User: What surface of the DUF4440 domain-containing protein does this minibinder cover?

Target: MIINKLNEIDEIINRETKAWDTKDVELLLSIFHPDIVWFWPKKNDSHNPLDWESPLGKFNYERWKGIYLEMFSKYKLLKNDRKTVDIKMTKDGNGAFAVVDIDTTWEGEGGKKIHWFGRTGKTYVKRDQEWKLISHFGPLLY

Starting binder: DEAIDTLTRAFRENVRIFREFRSEDPNSEAVREISLRVRIILSQLERFLGEDDPLVKEFREMIK

In silico complex, binder last:
């Protein structure tokens, strides 16, 4: 039972990767819990997570959809290496924590590059028989 | 207001996960990492509500 639930977390992590790789906004948003919080380091502040920001603000399906559609229309994905480092489950099987290291590069107009690099932490909750991502933190640089 | 409600619900879920893992192995890397995450959410709540808000004080005690 616990091994099967770890596979379920691997599946939602991989589904998120697929959503990024294929620029599938609906698939990406389907992963998010309505109460998701998404925290990201400020410029050159990857070592002080208490000052990180929430660049997308409060989750709103239509607003986040618009943001991702615009991003995907303007940027080409050059590299998206994601490595699951650890997954842990609560005893009741309805909560999980995962560590995923990322190395992602986007290229925009004029060859401008955006690099997402470091360690991320992700929490998941199971509601109505479905796993949903309820928090994302990172990437943290060592 | 809706941002505060969202952060509060997220905090409670993350703290539930944190406490479970801490009770199993307080020295694990997972406990260290999720502890940091719950503190980030709390920091945002402090910015909205203030350090002396009863909810902030309650949440601070929950992660000790």
């Amino acid at each position: 039972m616990i091994i099967n639930k770890l596979n379920e977390i691997d599946e939602i992590i991989n589904r998120e990767t697929k959503a990024w790789d294929t620029k599938d906004v609906e698939l990406l948003l389907s992963i998010f819990h309505p109460d998701i919080v998404w925290f990201w380091p400020k410029k050159n502040d990857s070592h002080n997570p208490l000052d990180w920001e929430s660049p997308l603000g409060k989750f709103n399906y239509e607003r986040w959809k618009g943001i991702y559609l615009e991003m995907f229309s303007k940027y080409k994905l050059l590299k998206n290496d994601r490595k699951t480092v650890d997954i842990k489950m609560t005893k009741d099987g309805n909560g999980a924590f995962a560590v995923v290291d990322i190395d992602t590069t986007w290229e925009g107009e004029g060859g401008k590059k955006i690099h997402w690099f470091g360690r991320t932490g992700k929490t998941y909750v199971k509601r109505d028989q479905e796993w949903k991502l309820i928090s994302h933190f990172g990437p943290l640089l060592y | 207001d809706e941002a505060i409600d969202t952060l509060t619900r997220a905090f409670r879920e993350n703290v539930r996960i944190f406490r479970e893992f801490r009770s199993e192995d307080p020295n694990s890397e997972a406990v260290r990492e999720i502890s940091l995450r719950v503190r980030i959410i709390l920091s945002q709540l402090e910015r909205f509500l203030g350090e002396d808000d009863p909810l902030v004080k309650e949440f601070r005690e929950m992660i000790k």

Model: It covers a face of β-strands, with neighbouring loops and a short helical stretch. All structures and binding effects here are computed, not measured. Each design adds binder substitutions to the best so far, called the reference.

User: Is A3E/I40L/Q44N better, worse or a tie?

Model: Better, by prediction, so it becomes the reference. The starting binder has no reliable placement. Now Glu3, in its first helix, meets target Lys58. In its second helix, Leu40 rests against target Phe39, Pro49, Trp52 and Phe137, and Asn44 against Phe39. No substitution can be credited alone.

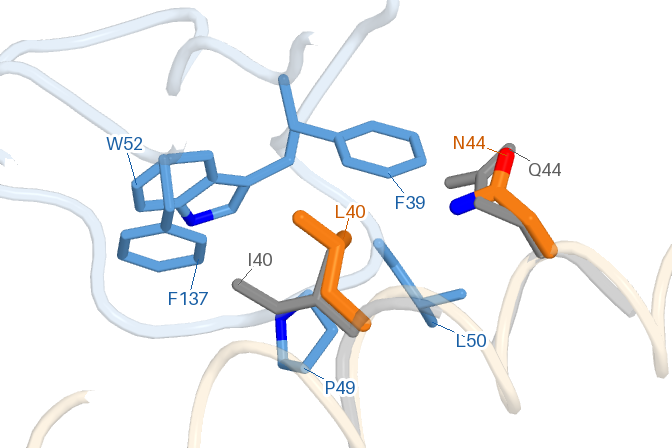
I40L/Q44N near target Phe39, Pro49, Trp52 and Phe137, with old side chains gray, new ones orange and target residues blue. Each close-up shows one of several predicted models, with close polar atoms joined by dashes; the text counts only contacts that most of the models share.

User: What does E13D do to binding?

Model: Predicted binding is reduced. Glu13, in the first helix, lies against target Val125 and Ile134, while Asp reaches only Ile134. The charge is unchanged, so length probably matters.

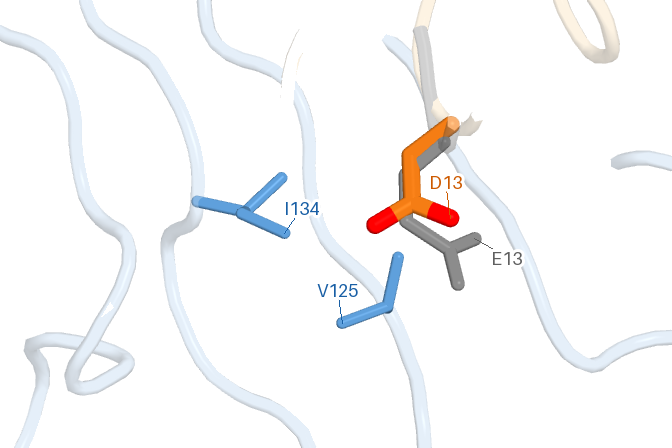
E13D beside target Val125 and Ile134.

User: Would I regret ordering E33S?

Model: Probably, as modelled binding gets worse. From the second helix, Glu33 spans target Phe97, Val99, Arg119 and Tyr142, hydrogen-bonding to the tyrosine. Ser retains only Phe97 and seems too small to cover this patch.

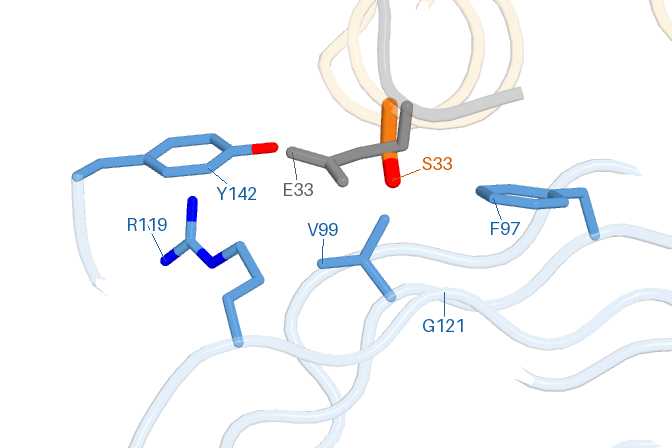
E33S with target Phe97, Val99, Arg119 and Tyr142.

User: Where does N14S rank?

Model: Below the reference in the predictions. Asn14, in the first helix, hydrogen-bonds to target Thr123 and Ser135. Ser only grazes them, apparently too short to bond with these hydroxyl-bearing residues.

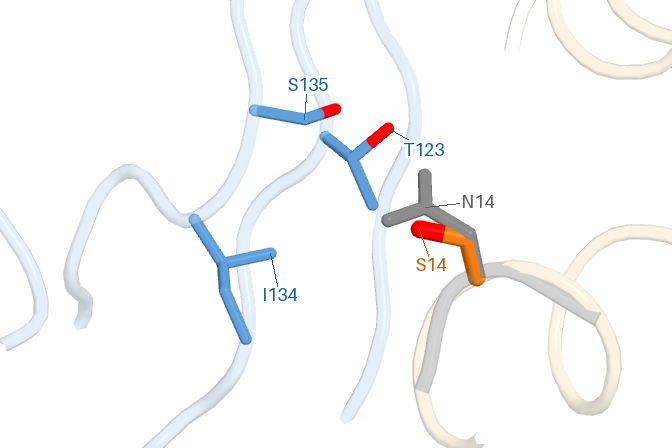
N14S near target Thr123 and Ser135.

User: If I introduce E24I, does binding go down?

Model: Yes, it is predicted to drop. Glu24, at the first helix's end, only brushes target Lys91, and Ile makes no lasting contact. So small a contact change explains little.

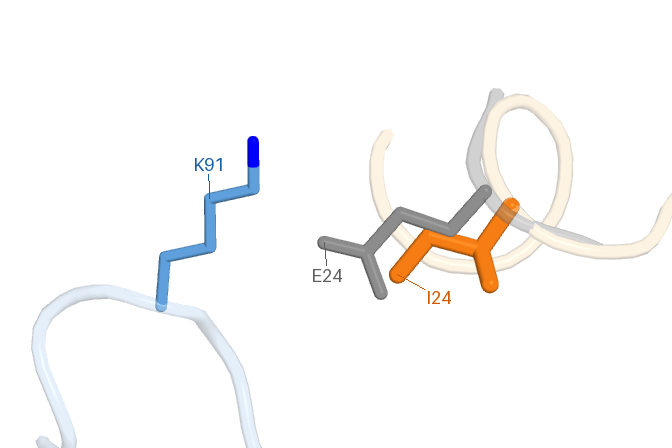
E24I near target Lys91.

User: How would you label E24R?

Model: Worse, as computed. Arg trades the faint Lys91 contact for a hydrogen bond to the target's Met89 backbone, while binder Arg37 loses its bond to the target's Gly121 backbone. A positive charge near Lys91 may also be unwelcome.

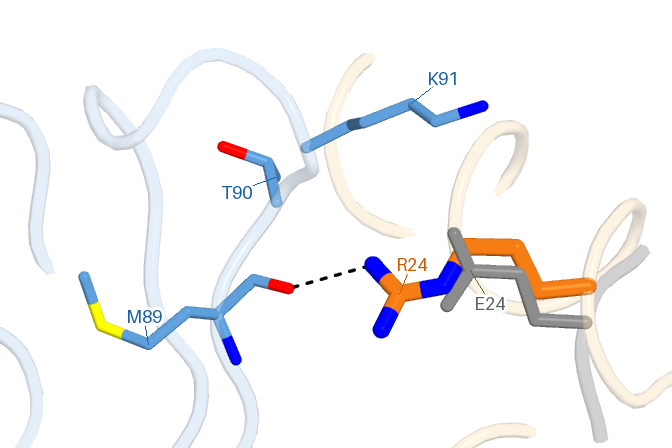
E24R with target Met89, Thr90 and Lys91.

User: What is the consequence of L36F?

Model: Enhanced predicted binding, and it is carried forward. Leu36, in the second helix, touches target Phe137, whereas Phe reaches His47, Pro49 and Trp52. A broad ring plausibly fits this cluster of rings better.

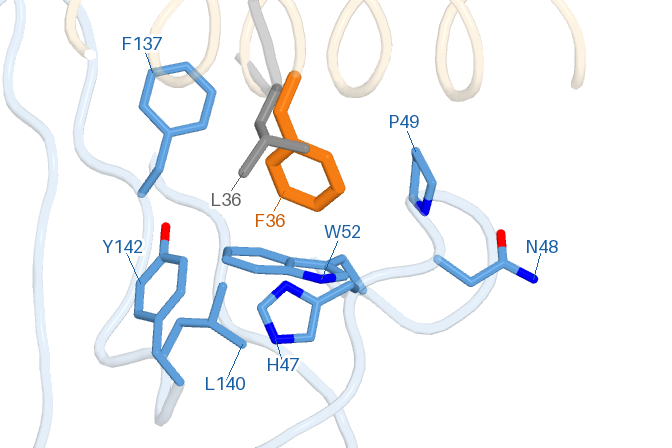
L36F among target His47, Pro49, Trp52 and Phe137.

User: Is F21Y an order I'd regret?

Model: Probably, since predicted binding gets far worse. Phe21, in the first helix, nestles against target Lys88, Met89, Thr90 and Phe97. With Tyr, the binder has no dependable placement. The added hydroxyl may lack room or a bonding partner.

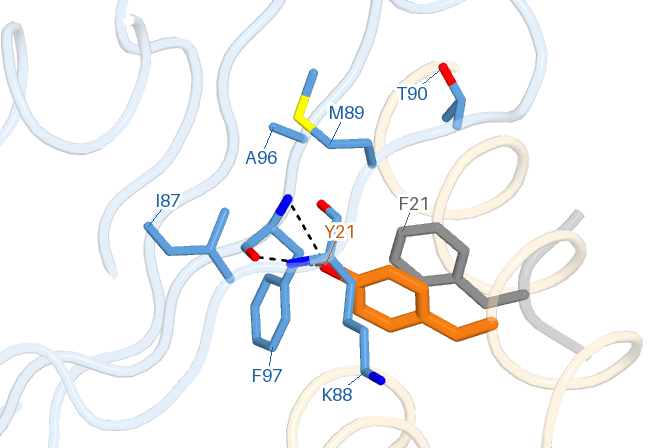
F21Y with target Lys88, Met89, Thr90 and Phe97.

User: How does F21L rank?

Model: Far above the reference in the model, and it takes over. Leu keeps target Lys88 and Met89 but gives up Thr90 and Phe97. Meanwhile, binder Asp25 forms a salt bridge with target Lys88, binder Glu29 meets target Val99, and binder Ala30's backbone bonds to target Asp86. The smaller side chain may let this region settle closer.

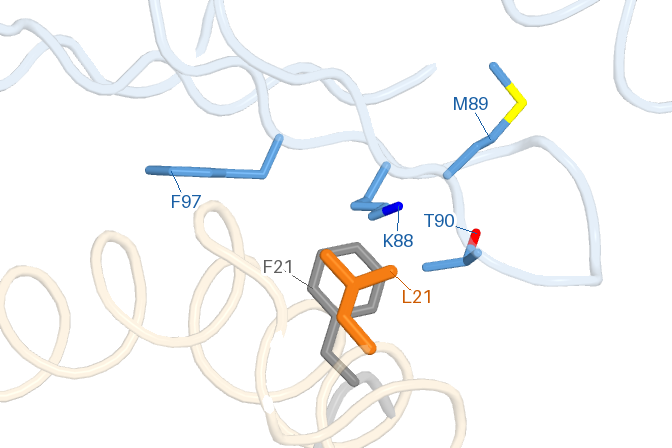
F21L beside target Lys88, Met89, Thr90 and Phe97.

User: Does binding fall with L40I?

Model: No, it is predicted to rise, so the original Ile returns to the reference. Leu40 at this stage touches target Phe39 and Trp52; Ile adds Pro49 and Phe137, suggesting that its branching fits better. Binder Arg47 also gains a hydrogen bond to the target's Leu50 backbone, though Asp25 loses its salt bridge.

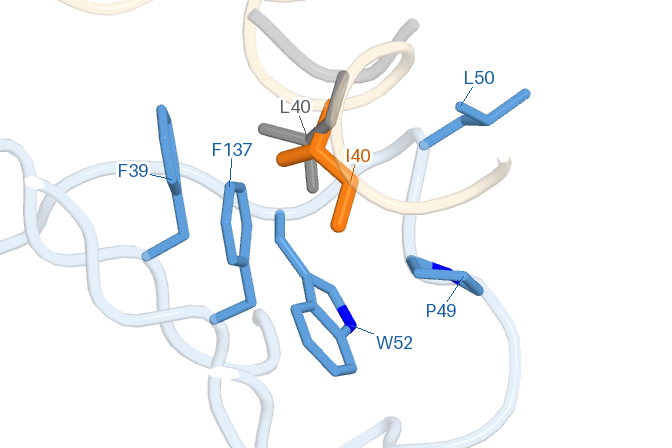
L40I among target Phe39, Pro49, Trp52 and Phe137.

User: Better, worse or a tie for I34K?

Model: Far worse, by prediction. Ile34, in the second helix, sits against target Phe97, and with Lys the binder cannot be placed reliably. Burying a charge at this hydrophobic contact is the likely cost.

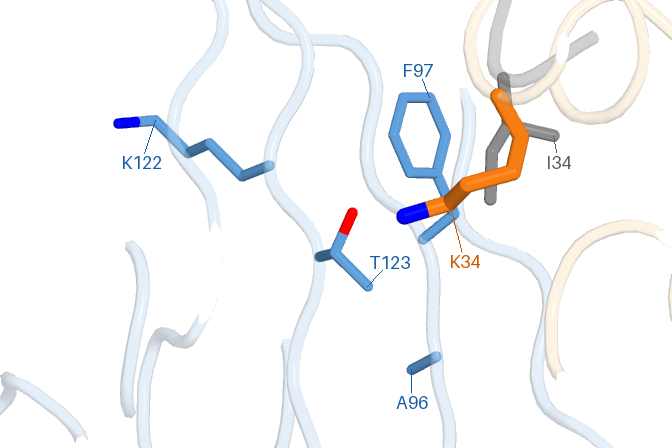
I34K laid onto the reference's pose, with target Ala96, Phe97, Lys122 and Thr123.

User: Can you sum up the effect of N44Y?

Model: Reduced binding is expected. Tyr keeps Asn44's contact with target Phe39 and adds Ser54, while binder Leu7 also reaches Phe39. These added contacts don't explain the decline.

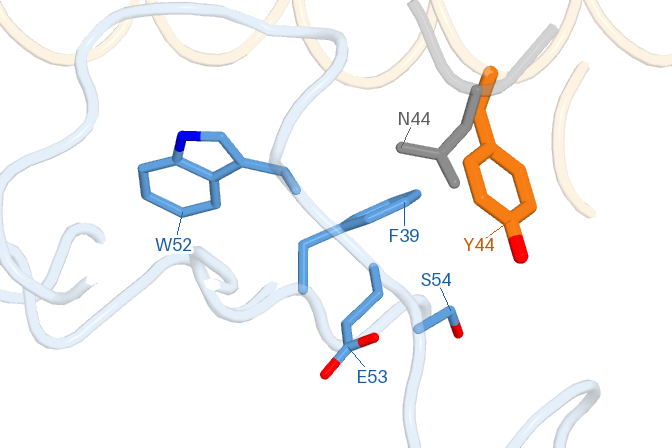
N44Y near target Phe39, Trp52 and Ser54.

User: Would I regret going back with L21F?

Model: Not really, as predicted binding is about the same, and Leu stays. Phe adds target Phe97 to Leu's current contacts with Lys88, Met89 and Thr90, and binder Glu24 gains a salt bridge to Lys88. Leu's earlier advantage thus seems to depend on context, perhaps on binder position 40, the only other change since.

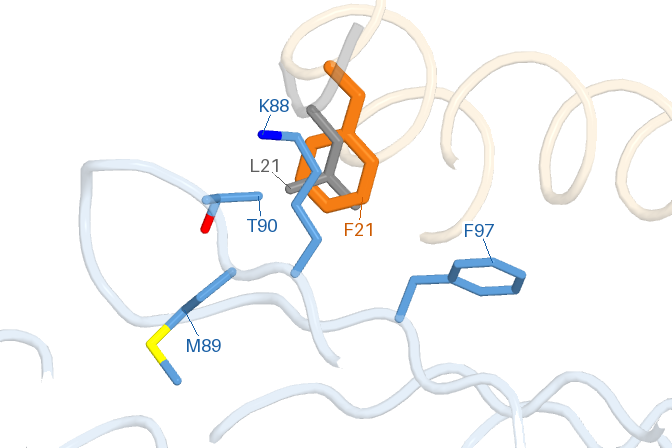
L21F with target Lys88, Met89, Thr90 and Phe97.

User: Where would you place E33Q?

Model: Level with the reference, as modelled, so Glu stays. Gln loses the hydrogen bond to target Tyr142 but still covers Phe97, Val99 and Arg119. Taken with the Ser result, this suggests that reach matters more than charge.

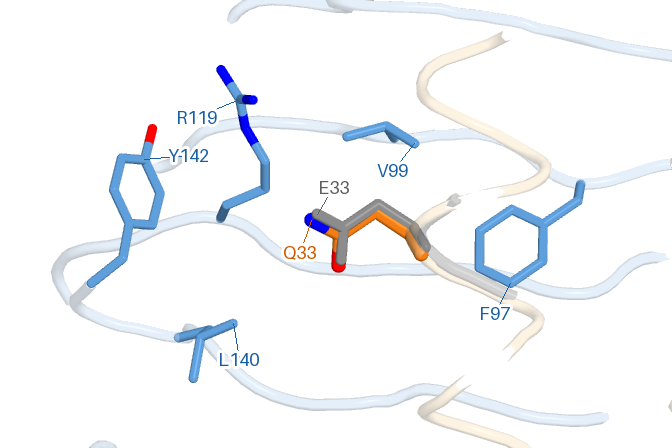
E33Q beside target Phe97, Val99, Arg119 and Tyr142.

User: If I make R37M, does binding drop?

Model: No, computed binding goes up, making this the reference. Binder Arg37, in the second helix, touches target Phe137 and hydrogen-bonds to the backbone of Arg119, Phe137 and Gly138. Met gives up those bonds and lies among target Phe39, Phe97, Ser135, His136 and Phe137. Binder Glu33 and Phe36 also reach Phe137, and Asp25 regains its salt bridge. A flexible, nonpolar chain probably suits this aromatic pocket better than a charged one.

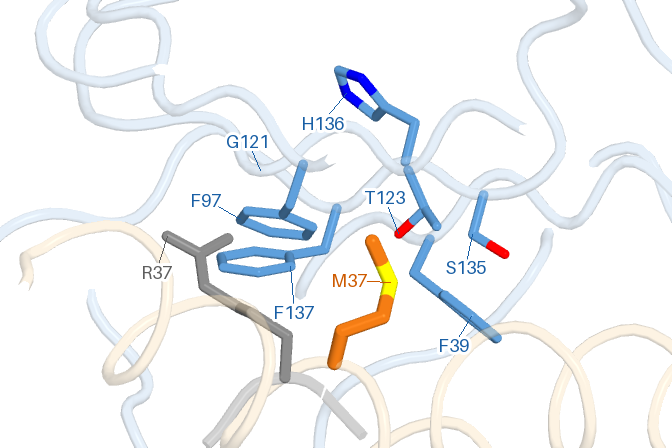
R37M among target Phe39, Phe97, Ser135, His136 and Phe137.

User: How would you tag E24I on this reference?

Model: A predicted tie, so Glu stays. Glu24 now forms a salt bridge with target Lys91. Ile keeps the contact without the charge pairing, and binder Asp25's bridge to target Lys88 also goes. These bridges look dispensable here, although the same substitution fared worse earlier.

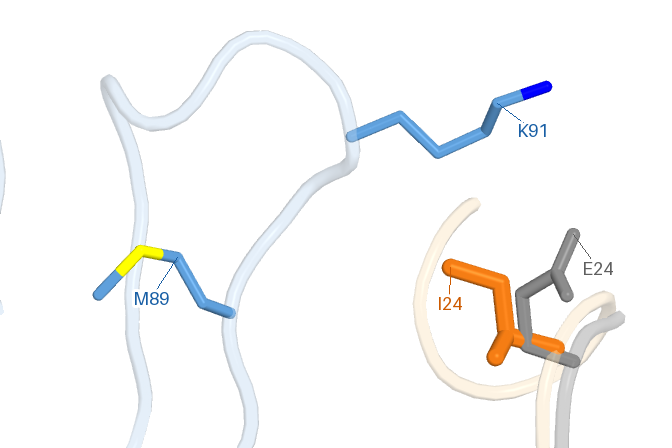
E24I near target Met89 and Lys91.

User: What does E20Y mean for binding?

Model: Essentially unaltered binding is predicted, and the reference stands. Like Glu20 in the first helix, Tyr lies against target Thr90 and Lys91, but it lacks the hydrogen bond to Lys91's backbone. Binder Glu24 and Asp25 lose their salt bridges too. This loop appears tolerant.

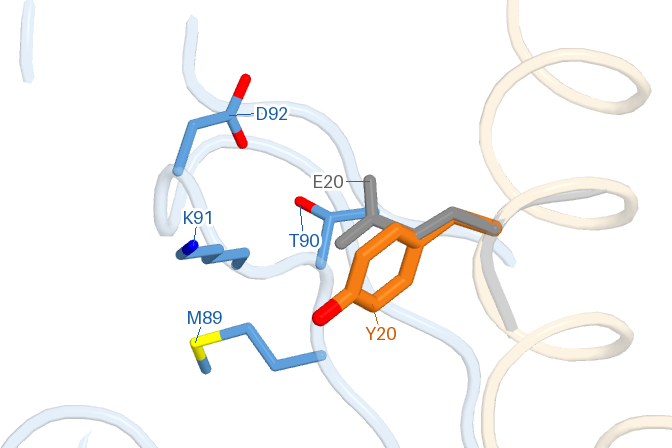
E20Y beside target Thr90, Lys91 and Asp92.

User: Which design comes out best overall?

Model: The one carrying A3E/F21L/L36F/R37M/Q44N. It has a confidently modelled interface and is predicted to bind far better than the start.

Final binder: DEEIDTLTRAFRENVRIFRELRSEDPNSEAVREISFMVRIILSNLERFLGEDDPLVKEFREMIK

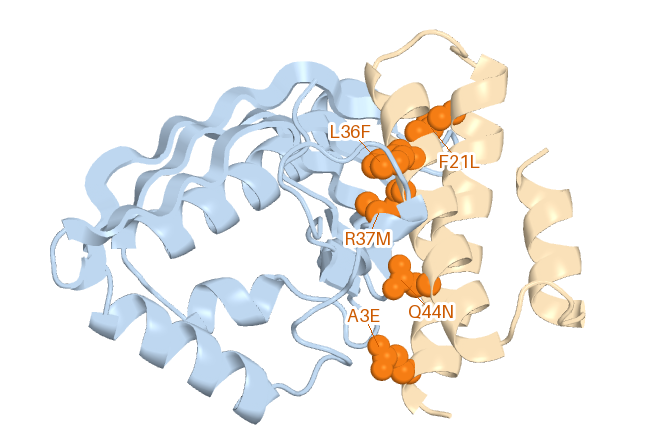
The whole final complex, with the target pale blue, the binder pale orange and side chains that differ from the start as orange spheres.

User: What does this target want from a binder?

Model: The predictions favor a hydrophobic second helix against the target's Phe39, Pro49, Trp52, Phe97 and Phe137. On the binder, that means Ile at 34 and 40, an aromatic ring at 36 and Met at 37. Position 21 takes Leu or, in some contexts, Phe.

Around this core, they favor polar binder side chains with enough reach: Glu13 for target Val125 and Ile134, Asn14 for target Thr123 and Ser135, and Glu or Gln at 33 across target Phe97, Val99 and Arg119. Binder positions 20 and 24 look more forgiving in the final design, with Glu a reasonable choice at both.

They disfavor shortening binder residues 13, 14 or 33, and placing Tyr at 21 or 44, Lys at 34, or Arg at 24 or 37.